# Mutating a nanobody against a Lachnoclostridium HEAT repeat protein

The target is a HEAT repeat domain-containing protein from Lachnoclostridium.

Target sequence: MKVQRKEGLSMFGIGGSTEEKMQHLVRKKQWEKLRGKYLYSDANTRICLAKACGDSKSDESVNLLLAILEGNEEEVQIAALSALGKVGTDHVTSTLHLLLEKVPSENSKLRDAVLNSLNQIRNR

Starting nanobody, numbered sequentially rather than by an antibody scheme: QVQLVESGGGLVQVGGSLRLSCVVSGSTFALSSVGWYRQAPGKRREMVADITWLDSINYAGSVKGRFTISRDNAKKTSYLQMNNVKPEDTGVYYCRLPSSPGYWGQGTQVTVSS

Modelled complex:
């Protein structure tokens, strides 16, 4: 089956990458669809989801990023923390301070990611 | 690989106490929520207690006031303190990391003798 593409209608997302599909859903503010399709996916997909959420300064983006942050894979958590640095607000700051209290001191990589996120929020 | 190993199960008298442990490996753990579930013979697996990575705690109504969930992030361990146990507490107890992807332990048997 051939798919027709038009220059002026590139936002239709036909055959685009998963990243393009996520960006489209973020622009359309379809947060429940984003959560349903991608939050329970593999680590690479969740990293992409975190980056896409980092393009939208909204409470829903922050809430989805906090859901992505909760988890078991450090690479995903670091991506979510980077995105929270870009879009987080004062409420995120208090959560990130609590996270510093809960991350063992031995995990310097994760602790540095939290501190970098806090610094980004502070300097905006 | 994330692995969860439950321990501490066994035989306990009605009204007695037992402490279960769940040791987690292969995960940062500090950002994981942890749940305890149980399955009695012939019944569906049911939630018993969970604790979020921010230490927000929920209990099933049947165990509230008798069981206490806790966690130790440095040891990557969750505990389930079972007090004043009843016959209906008999079953296999599982810990779970419900975040994506979700992970289950193999379970530990608790048997409450009458």
């Amino acid at each position: 089956m051939k798919v027709q593409r038009k220059e002026g209608l590139s936002m239709f997302g036909i055959g685009g990458s998963t990243e393009e599909k996520m960006q489209h859903l973020v622009r359309k503010k379809q947060w429940e669809k984003l959560r349903g399709k991608y939050l329970y996916s593999d680590a690479n997909t969740r990293i992409c989801l975190a980056k896409a959420c980092g393009d939208s300064k909204s409470d829903e983006s922050v809430n989805l990023l906090l859901a992505i942050l909760e988890g078991n894979e450090e690479e995903v958590q670091i991506a979510a923390l980077s995105a929270l640095g870009k879009v987080g607000t004062d409420h995120v700051t208090s959560t990130l301070h609590l996270l510093l209290e809960k991350v063992p001191s031995e995990n310097s990589k994760l602790r540095d990611a939290v501190l970098n996120s806090l610094n980004q929020i502070r300097n905006r | 690989q994330v692995q969860l190993v439950e321990s501490g199960g066994g035989l306990v008298q009605v009204g007695g106490s037992l402490r279960l442990s769940c040791v987690v490996s292969g995960s940062t753990f500090a950002l994981s929520s942890v749940g305890w579930y149980r399955q009695a013979p012939g019944k569906r697996r049911e939630m018993v207690a969970d604790i979020t990575w921010l230490d927000s705690i929920n209990y099933a109504g049947s165990v509230k006031g008798r069981f206490t969930i806790s966690r130790d992030n440095a040891k990557k361990t969750s505990y389930l303190q079972m007090n004043n146990v009843k016959p209906e507490d008999t079953g296999v107890y599982y810990c779970r990391l419900p975040s994506s992807p979700g992970y289950w332990g193999q379970g530990t048997q608790v048997t409450v003798s009458s």

All structures and binding effects described here are computed predictions, not measurements.

## 1. S32->E/P101->M

The predicted effect of S32->E/P101->M on binding, judged against the starting design, is a large reduction. Binder S32 hydrogen bonds to target G71 and N72, and the backbone of binder P101 also bonds to N72. The candidate cannot be placed reliably, though glutamate may be too long and too acidic beside target E70. The starting design remains the incumbent, the best so far.

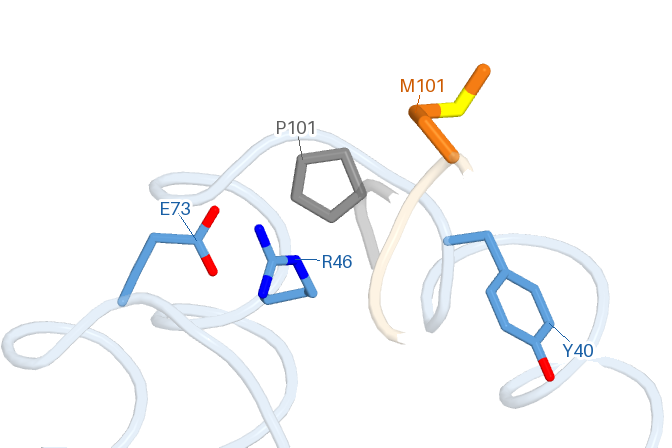
P101->M laid onto the earlier pose near target Y40, R46 and E73, with the old side chain gray, the new one orange and target residues blue. Only one of the repeated predictions is pictured each time, with dashes for its possible hydrogen bonds; the text follows the consensus of the predictions, so the two can differ.

## 2. L31->V/Y103->T

Scoring L31->V/Y103->T suggests poorer binding. Binder L31 nestles among target L69, Q77, L99 and L110, while binder Y103 rests against target N72. Both replacements are smaller, so lost packing is plausible, but there is no dependable pose to confirm it.

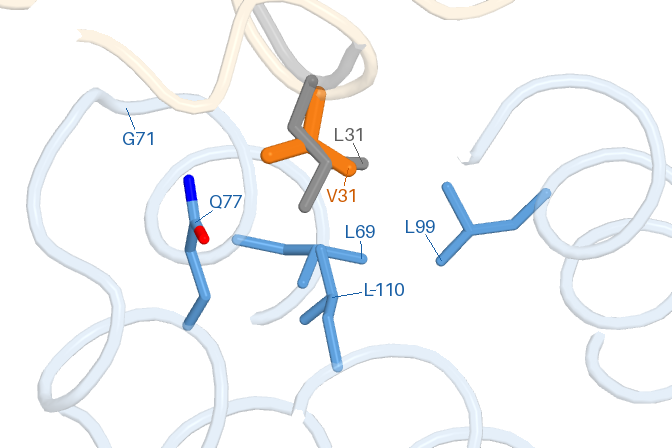
L31->V beside target L69, Q77, L99 and L110.

## 3. T28->S/Y103->Q

Engineered into the incumbent, T28->S/Y103->Q is predicted to loosen binding sharply. Binder T28 touches target E74, Q77 and L110 and hydrogen bonds to Q77. Serine keeps the hydroxyl but drops a methyl, and glutamine removes the ring beside target N72. With the new pose uncertain, either loss could matter.

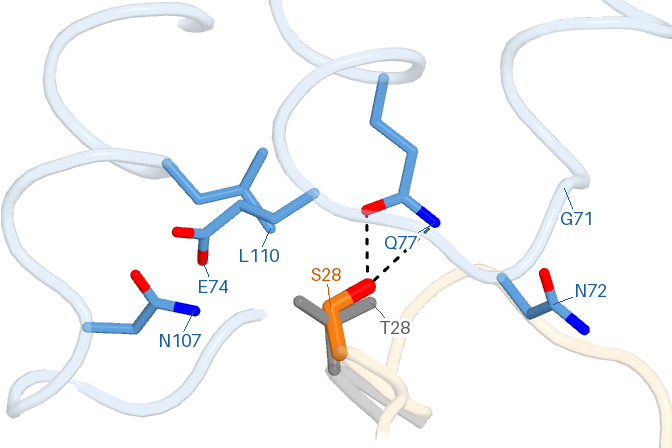
T28->S near target E74, Q77 and L110.

## 4. W53->L/P101->R

Bearing W53->L/P101->R, the binder is expected to bind much less strongly. Its CDR2 residue W53 covers target E70, T95 and L99. Leucine offers less surface, and losing proline may make CDR3 floppier, although the model is too unsettled to show either effect.

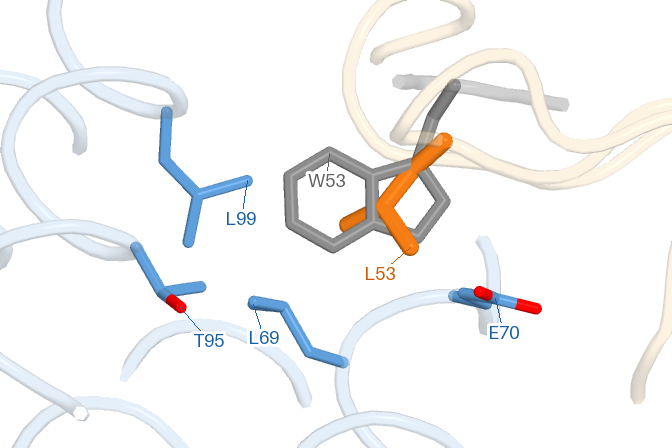
W53->L beside target L69, E70, T95 and L99.

## 5. S99->H/Y103->N

The computed effect of S99->H/Y103->N is a large reduction in binding. Binder S99, in CDR3, hydrogen bonds to target E70. Histidine may crowd that spot, while asparagine gives up the aromatic surface against target N72. No trustworthy pose separates these possibilities.

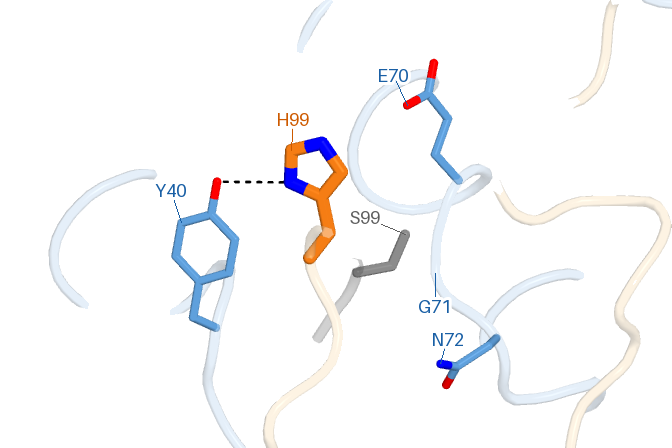
S99->H near target Y40, E70, G71 and N72.

## 6. S100->T/P101->I

Scoring S100->T/P101->I suggests much poorer binding. Binder S100 lies against target Y40, and the backbones of binder S100 and P101 bond to target R46 and N72, respectively. Adjacent beta-branched residues might distort this stretch, but their placement is unresolved.

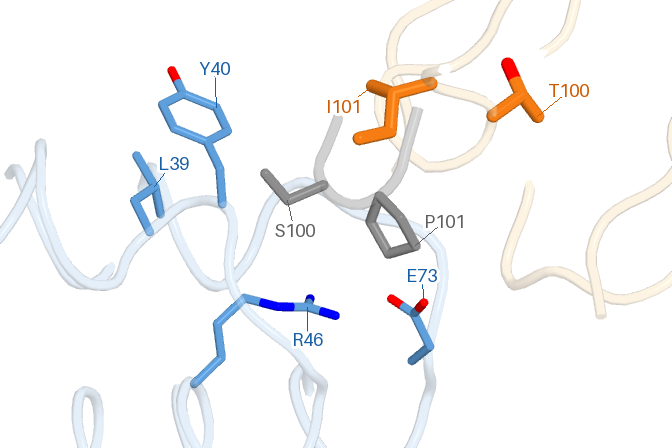
S100->T/P101->I laid onto the earlier pose near target L39, Y40, R46 and E73.

## 7. W53->F/S56->K

Introduced into the incumbent, W53->F/S56->K loosens predicted binding. Phenylalanine shrinks the ring facing target E70, T95 and L99, and lysine adds charge at a binder position with no lasting target contact. The ring is the more direct suspect, though the candidate lacks a reliable pose.

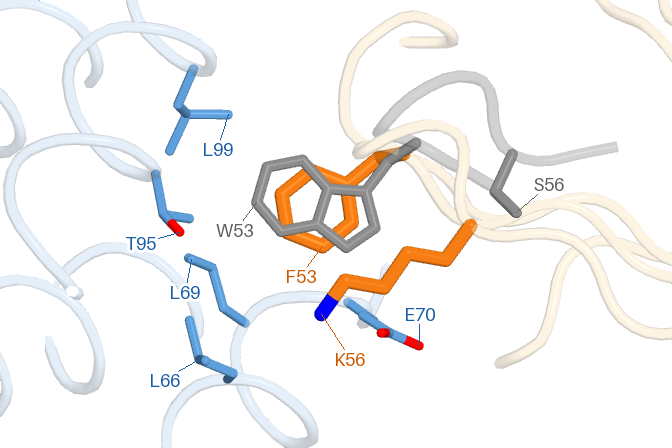
W53->F/S56->K with target L66, L69, E70, T95 and L99.

## 8. A30->L/S32->N

With A30->L/S32->N, the binder is modelled to bind far less strongly. Binder A30 touches target V103, and binder S32 bonds to the target's G71-N72 loop. Both replacements add bulk to CDR1, so crowding is a reasonable guess in the absence of a clear structure.

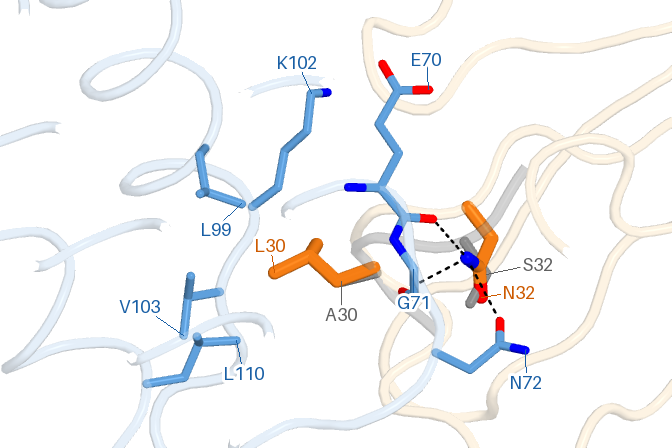
A30->L/S32->N near target G71, N72, K102 and V103.

## 9. D55->Q/L97->D

The predicted effect of D55->Q/L97->D is a steep drop in binding. Binder D55 forms a salt bridge with target K102, which neutral glutamine cannot reproduce. Binder L97 leans on target N72, where aspartate could be costly to shield from water. The resulting contacts cannot be read with confidence.

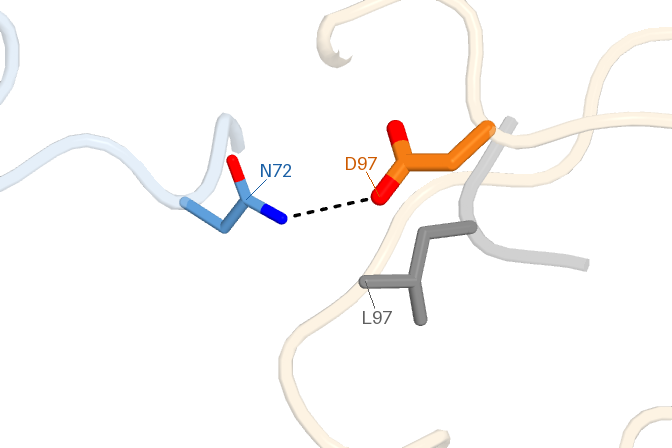
L97->D beside target N72.

## 10. L31->I/W53->F

Scoring L31->I/W53->F suggests weaker binding. Both original side chains touch target L99. Isoleucine branches closer to the backbone than leucine, and phenylalanine is smaller than tryptophan. The pose is uncertain, but simply keeping these positions hydrophobic appears insufficient.

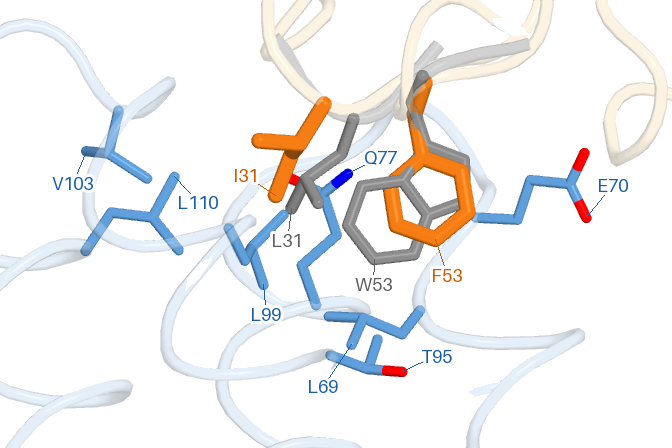
L31->I/W53->F among target L69, E70, Q77, T95, L99 and L110.

## 11. L31->F/S99->G

Engineered into the incumbent, L31->F/S99->G is predicted to tighten binding greatly. Binder F31 keeps leucine's contacts with target L69, Q77, L99 and L110 and its backbone bond to G71, and also reaches V103. The larger, flat side chain probably fills this mostly hydrophobic pocket better.

Binder G99 gives up serine's hydrogen bond to target E70, perhaps in exchange for room or flexibility. Binder V2 and S27 pick up target N72, while binder S32 loses its bond to target G71, binder W53 leaves target T95, and binder L97 leaves N72. Neither mutation is tested alone, so they share the credit, and both carry forward in the new incumbent.

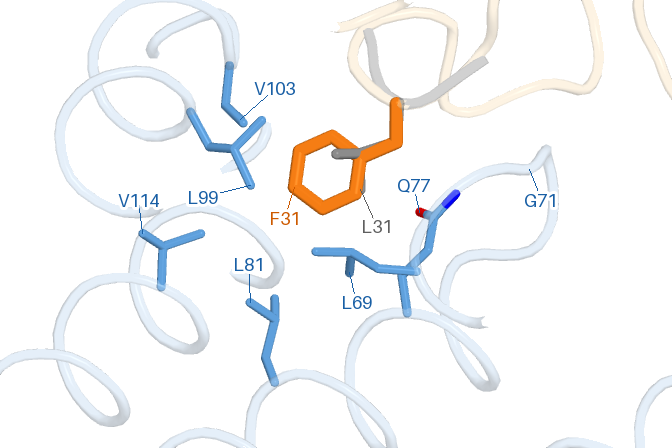
L31->F among target L69, Q77, L81, L99, V103 and V114.

## 12. W53->M/G102->D

Bearing W53->M/G102->D, the binder is expected to bind much more strongly. In the incumbent, W53 touches target L66, L69, E70 and L99. Binder M53 keeps all but L66 and adds a hydrogen bond from its backbone to E70. Binder F31 now reaches target V114, and binder S32 bonds to the backbone of target G71 through both its side chain and its backbone. Binder V2 and S27 lose their hold on target N72.

Flexible methionine may let CDR1 settle deeper. Binder D102, like the glycine before it, has no steady target contact, but an indirect contribution remains possible. Both mutations carry forward, and this candidate becomes the incumbent.

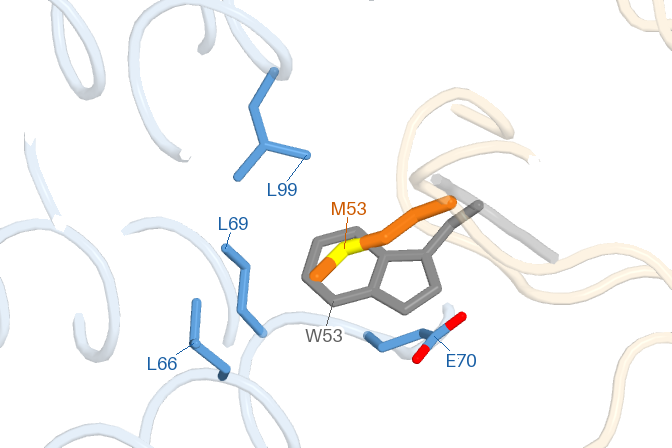
W53->M beside target L66, L69, E70 and L99.

## 13. D55->Q/G99->A

The computed effect of D55->Q/G99->A, judged against the new incumbent, is a large reduction in binding. Binder Q55 still touches target K102, but the salt bridge is gone. Binder A99 meets target Y40 and binder S100 gains contacts with target L39 and R46, yet binder F31 and S32 lose their bonds to target G71. The missing charge, a shift caused by the added methyl, or both could be responsible.

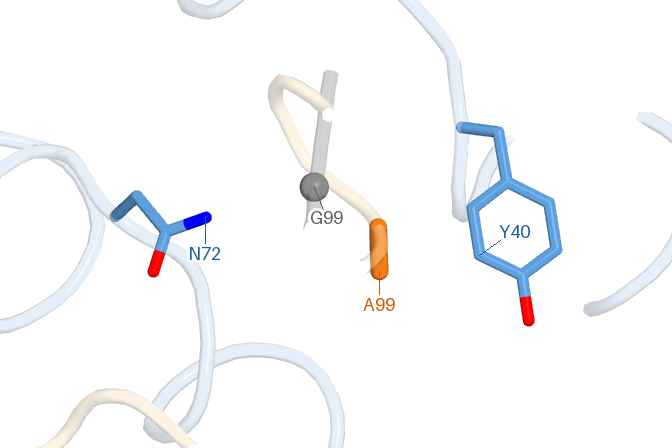
G99->A near target Y40 and N72.

## 14. S27->G/S32->H

Scoring S27->G/S32->H suggests far poorer binding. Binder position 27 only grazes target N72 before and after. Binder H32 rests against target G71 and N72 without serine's hydrogen bonds. Binder A30 loses target V103, binder F31 loses target V114, and binder M53 loses its bond to target E70. Histidine's bulk plausibly props CDR1 away from the surface.

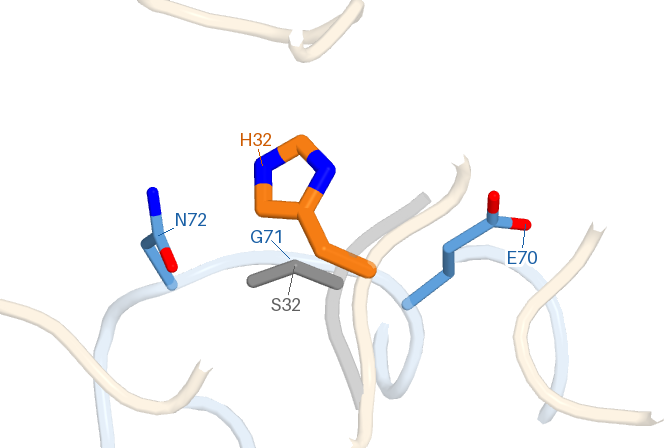
S32->H beside target E70, G71 and N72.

## 15. F31->I/S100->N

Built into the incumbent, F31->I/S100->N loosens modelled binding substantially. Binder I31 no longer reaches target V103 or V114 and loses the backbone bond to G71. Binder S32 and S33 also lose their bonds to target G71 and E70, respectively. Binder N100 adds hydrogen bonds to target L39, S41 and N72, but these apparently cannot offset a poorly seated CDR1.

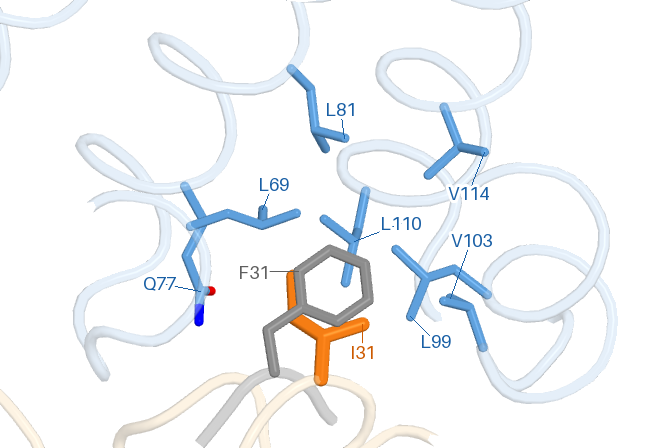
F31->I among target L69, Q77, L99, V103, L110 and V114.

## 16. F31->G/S100->Y

Carrying F31->G/S100->Y, the binder is predicted to bind far less strongly. Glycine removes the side chain that fills the hydrophobic pocket, and tyrosine adds bulk beside target Y40 and R46. No convincing pose emerges, but an emptied pocket is a likely cause.

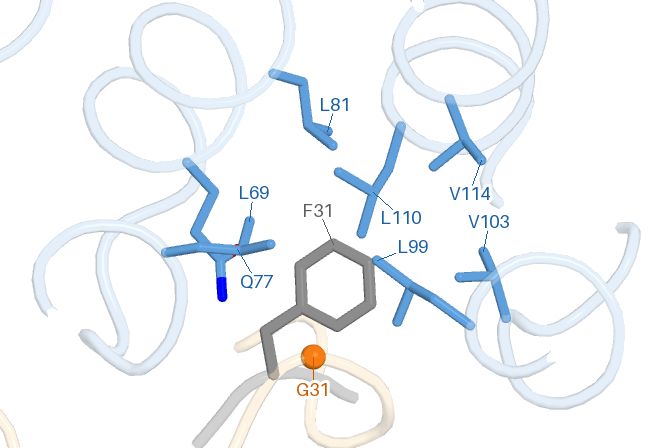
F31->G among target L69, Q77, L99, V103, L110 and V114.

## 17. G99->P/S100->T

The expected effect of G99->P/S100->T on binding is a reduction. Binder P99 meets target Y40, while binder T100 touches target Y40 and R46 and trades serine's hydrogen bonds for a backbone bond to N72. Meanwhile, binder F31 and S32 lose their backbone-to-backbone bonds with target G71, and binder A30 leaves target V103. A stiffer CDR3 may gain contacts at CDR1's expense.

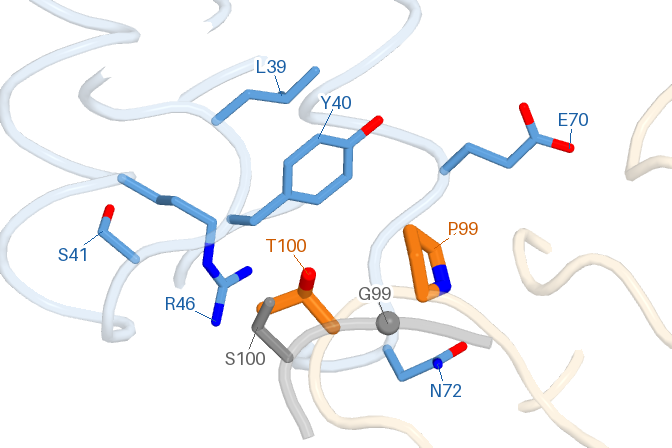
G99->P/S100->T near target Y40, R46, E70 and N72.

## 18. S27->E/G99->P

Scoring S27->E/G99->P suggests much weaker binding. Binder E27 brushes target E74 instead of N72, bringing like charges together, and binder P99 lies against target L39 and Y40. Binder T28 and F31 lose their hydrogen bonds to target Q77 and G71, respectively, and binder A30 leaves target V103. Proline may again unseat CDR1, with charge repulsion possibly adding to the cost.

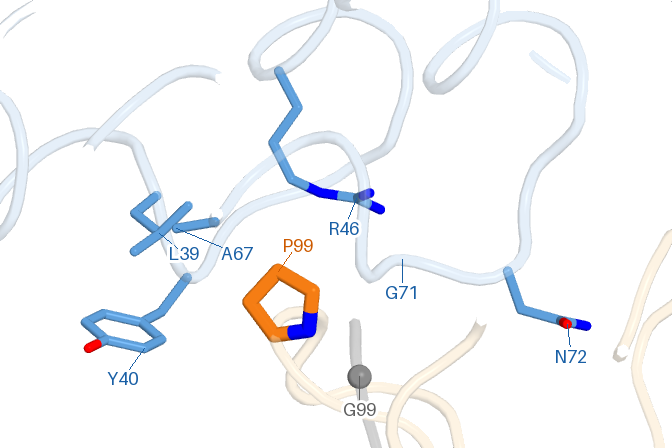
G99->P near target L39, Y40, G71 and N72.

## What this target wants from a binder

The best design overall is candidate 12, which carries L31->F/W53->M/S99->G/G102->D. It has a confidently modelled interface and is predicted to bind far better than the start.

Final sequence: QVQLVESGGGLVQVGGSLRLSCVVSGSTFAFSSVGWYRQAPGKRREMVADITMLDSINYAGSVKGRFTISRDNAKKTSYLQMNNVKPEDTGVYYCRLPGSPDYWGQGTQVTVSS

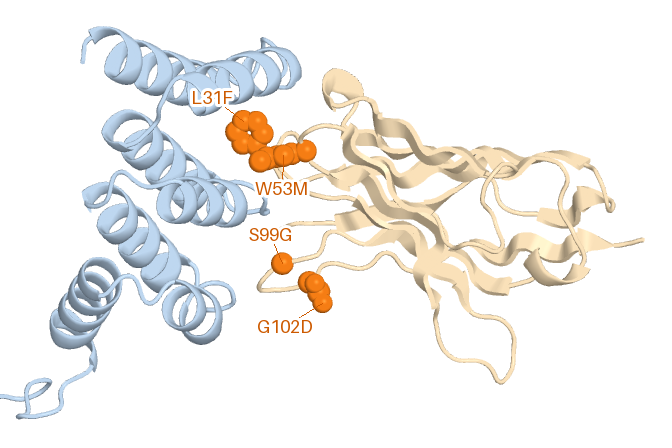
The final complex, with the target pale blue, the binder pale orange and side chains that differ from the start as orange spheres.

The predictions favor an interface centered on CDR1. Binder F31 fills the pocket lined by target L69, Q77, L99, V103, L110 and V114, and candidates with valine, isoleucine or glycine there all fare worse. Small binder residues surround it: T28 bonds to target Q77, A30 touches target V103, and S32 and S33 bond to the target's E70-N72 loop. Glutamate, asparagine and histidine at binder position 32 all accompany large predicted losses.

In CDR2, the favored combination is flexible, hydrophobic M53 against target L69, E70 and L99, with binder L54 against target T95 and L99 and acidic binder D55 paired with target K102. In CDR3, it is glycine at 99 with S100, P101 and Y103 retained, facing target Y40, R46 and N72. The contacts do not explain any contribution from binder D102.

Every mutation comes paired with another, so these single-position preferences are inferences. Taken together, the predictions argue against shrinking binder position 31, enlarging 32 or 99, neutralizing 55, or gaining CDR3 contacts at the cost of CDR1's backbone bonds to target G71.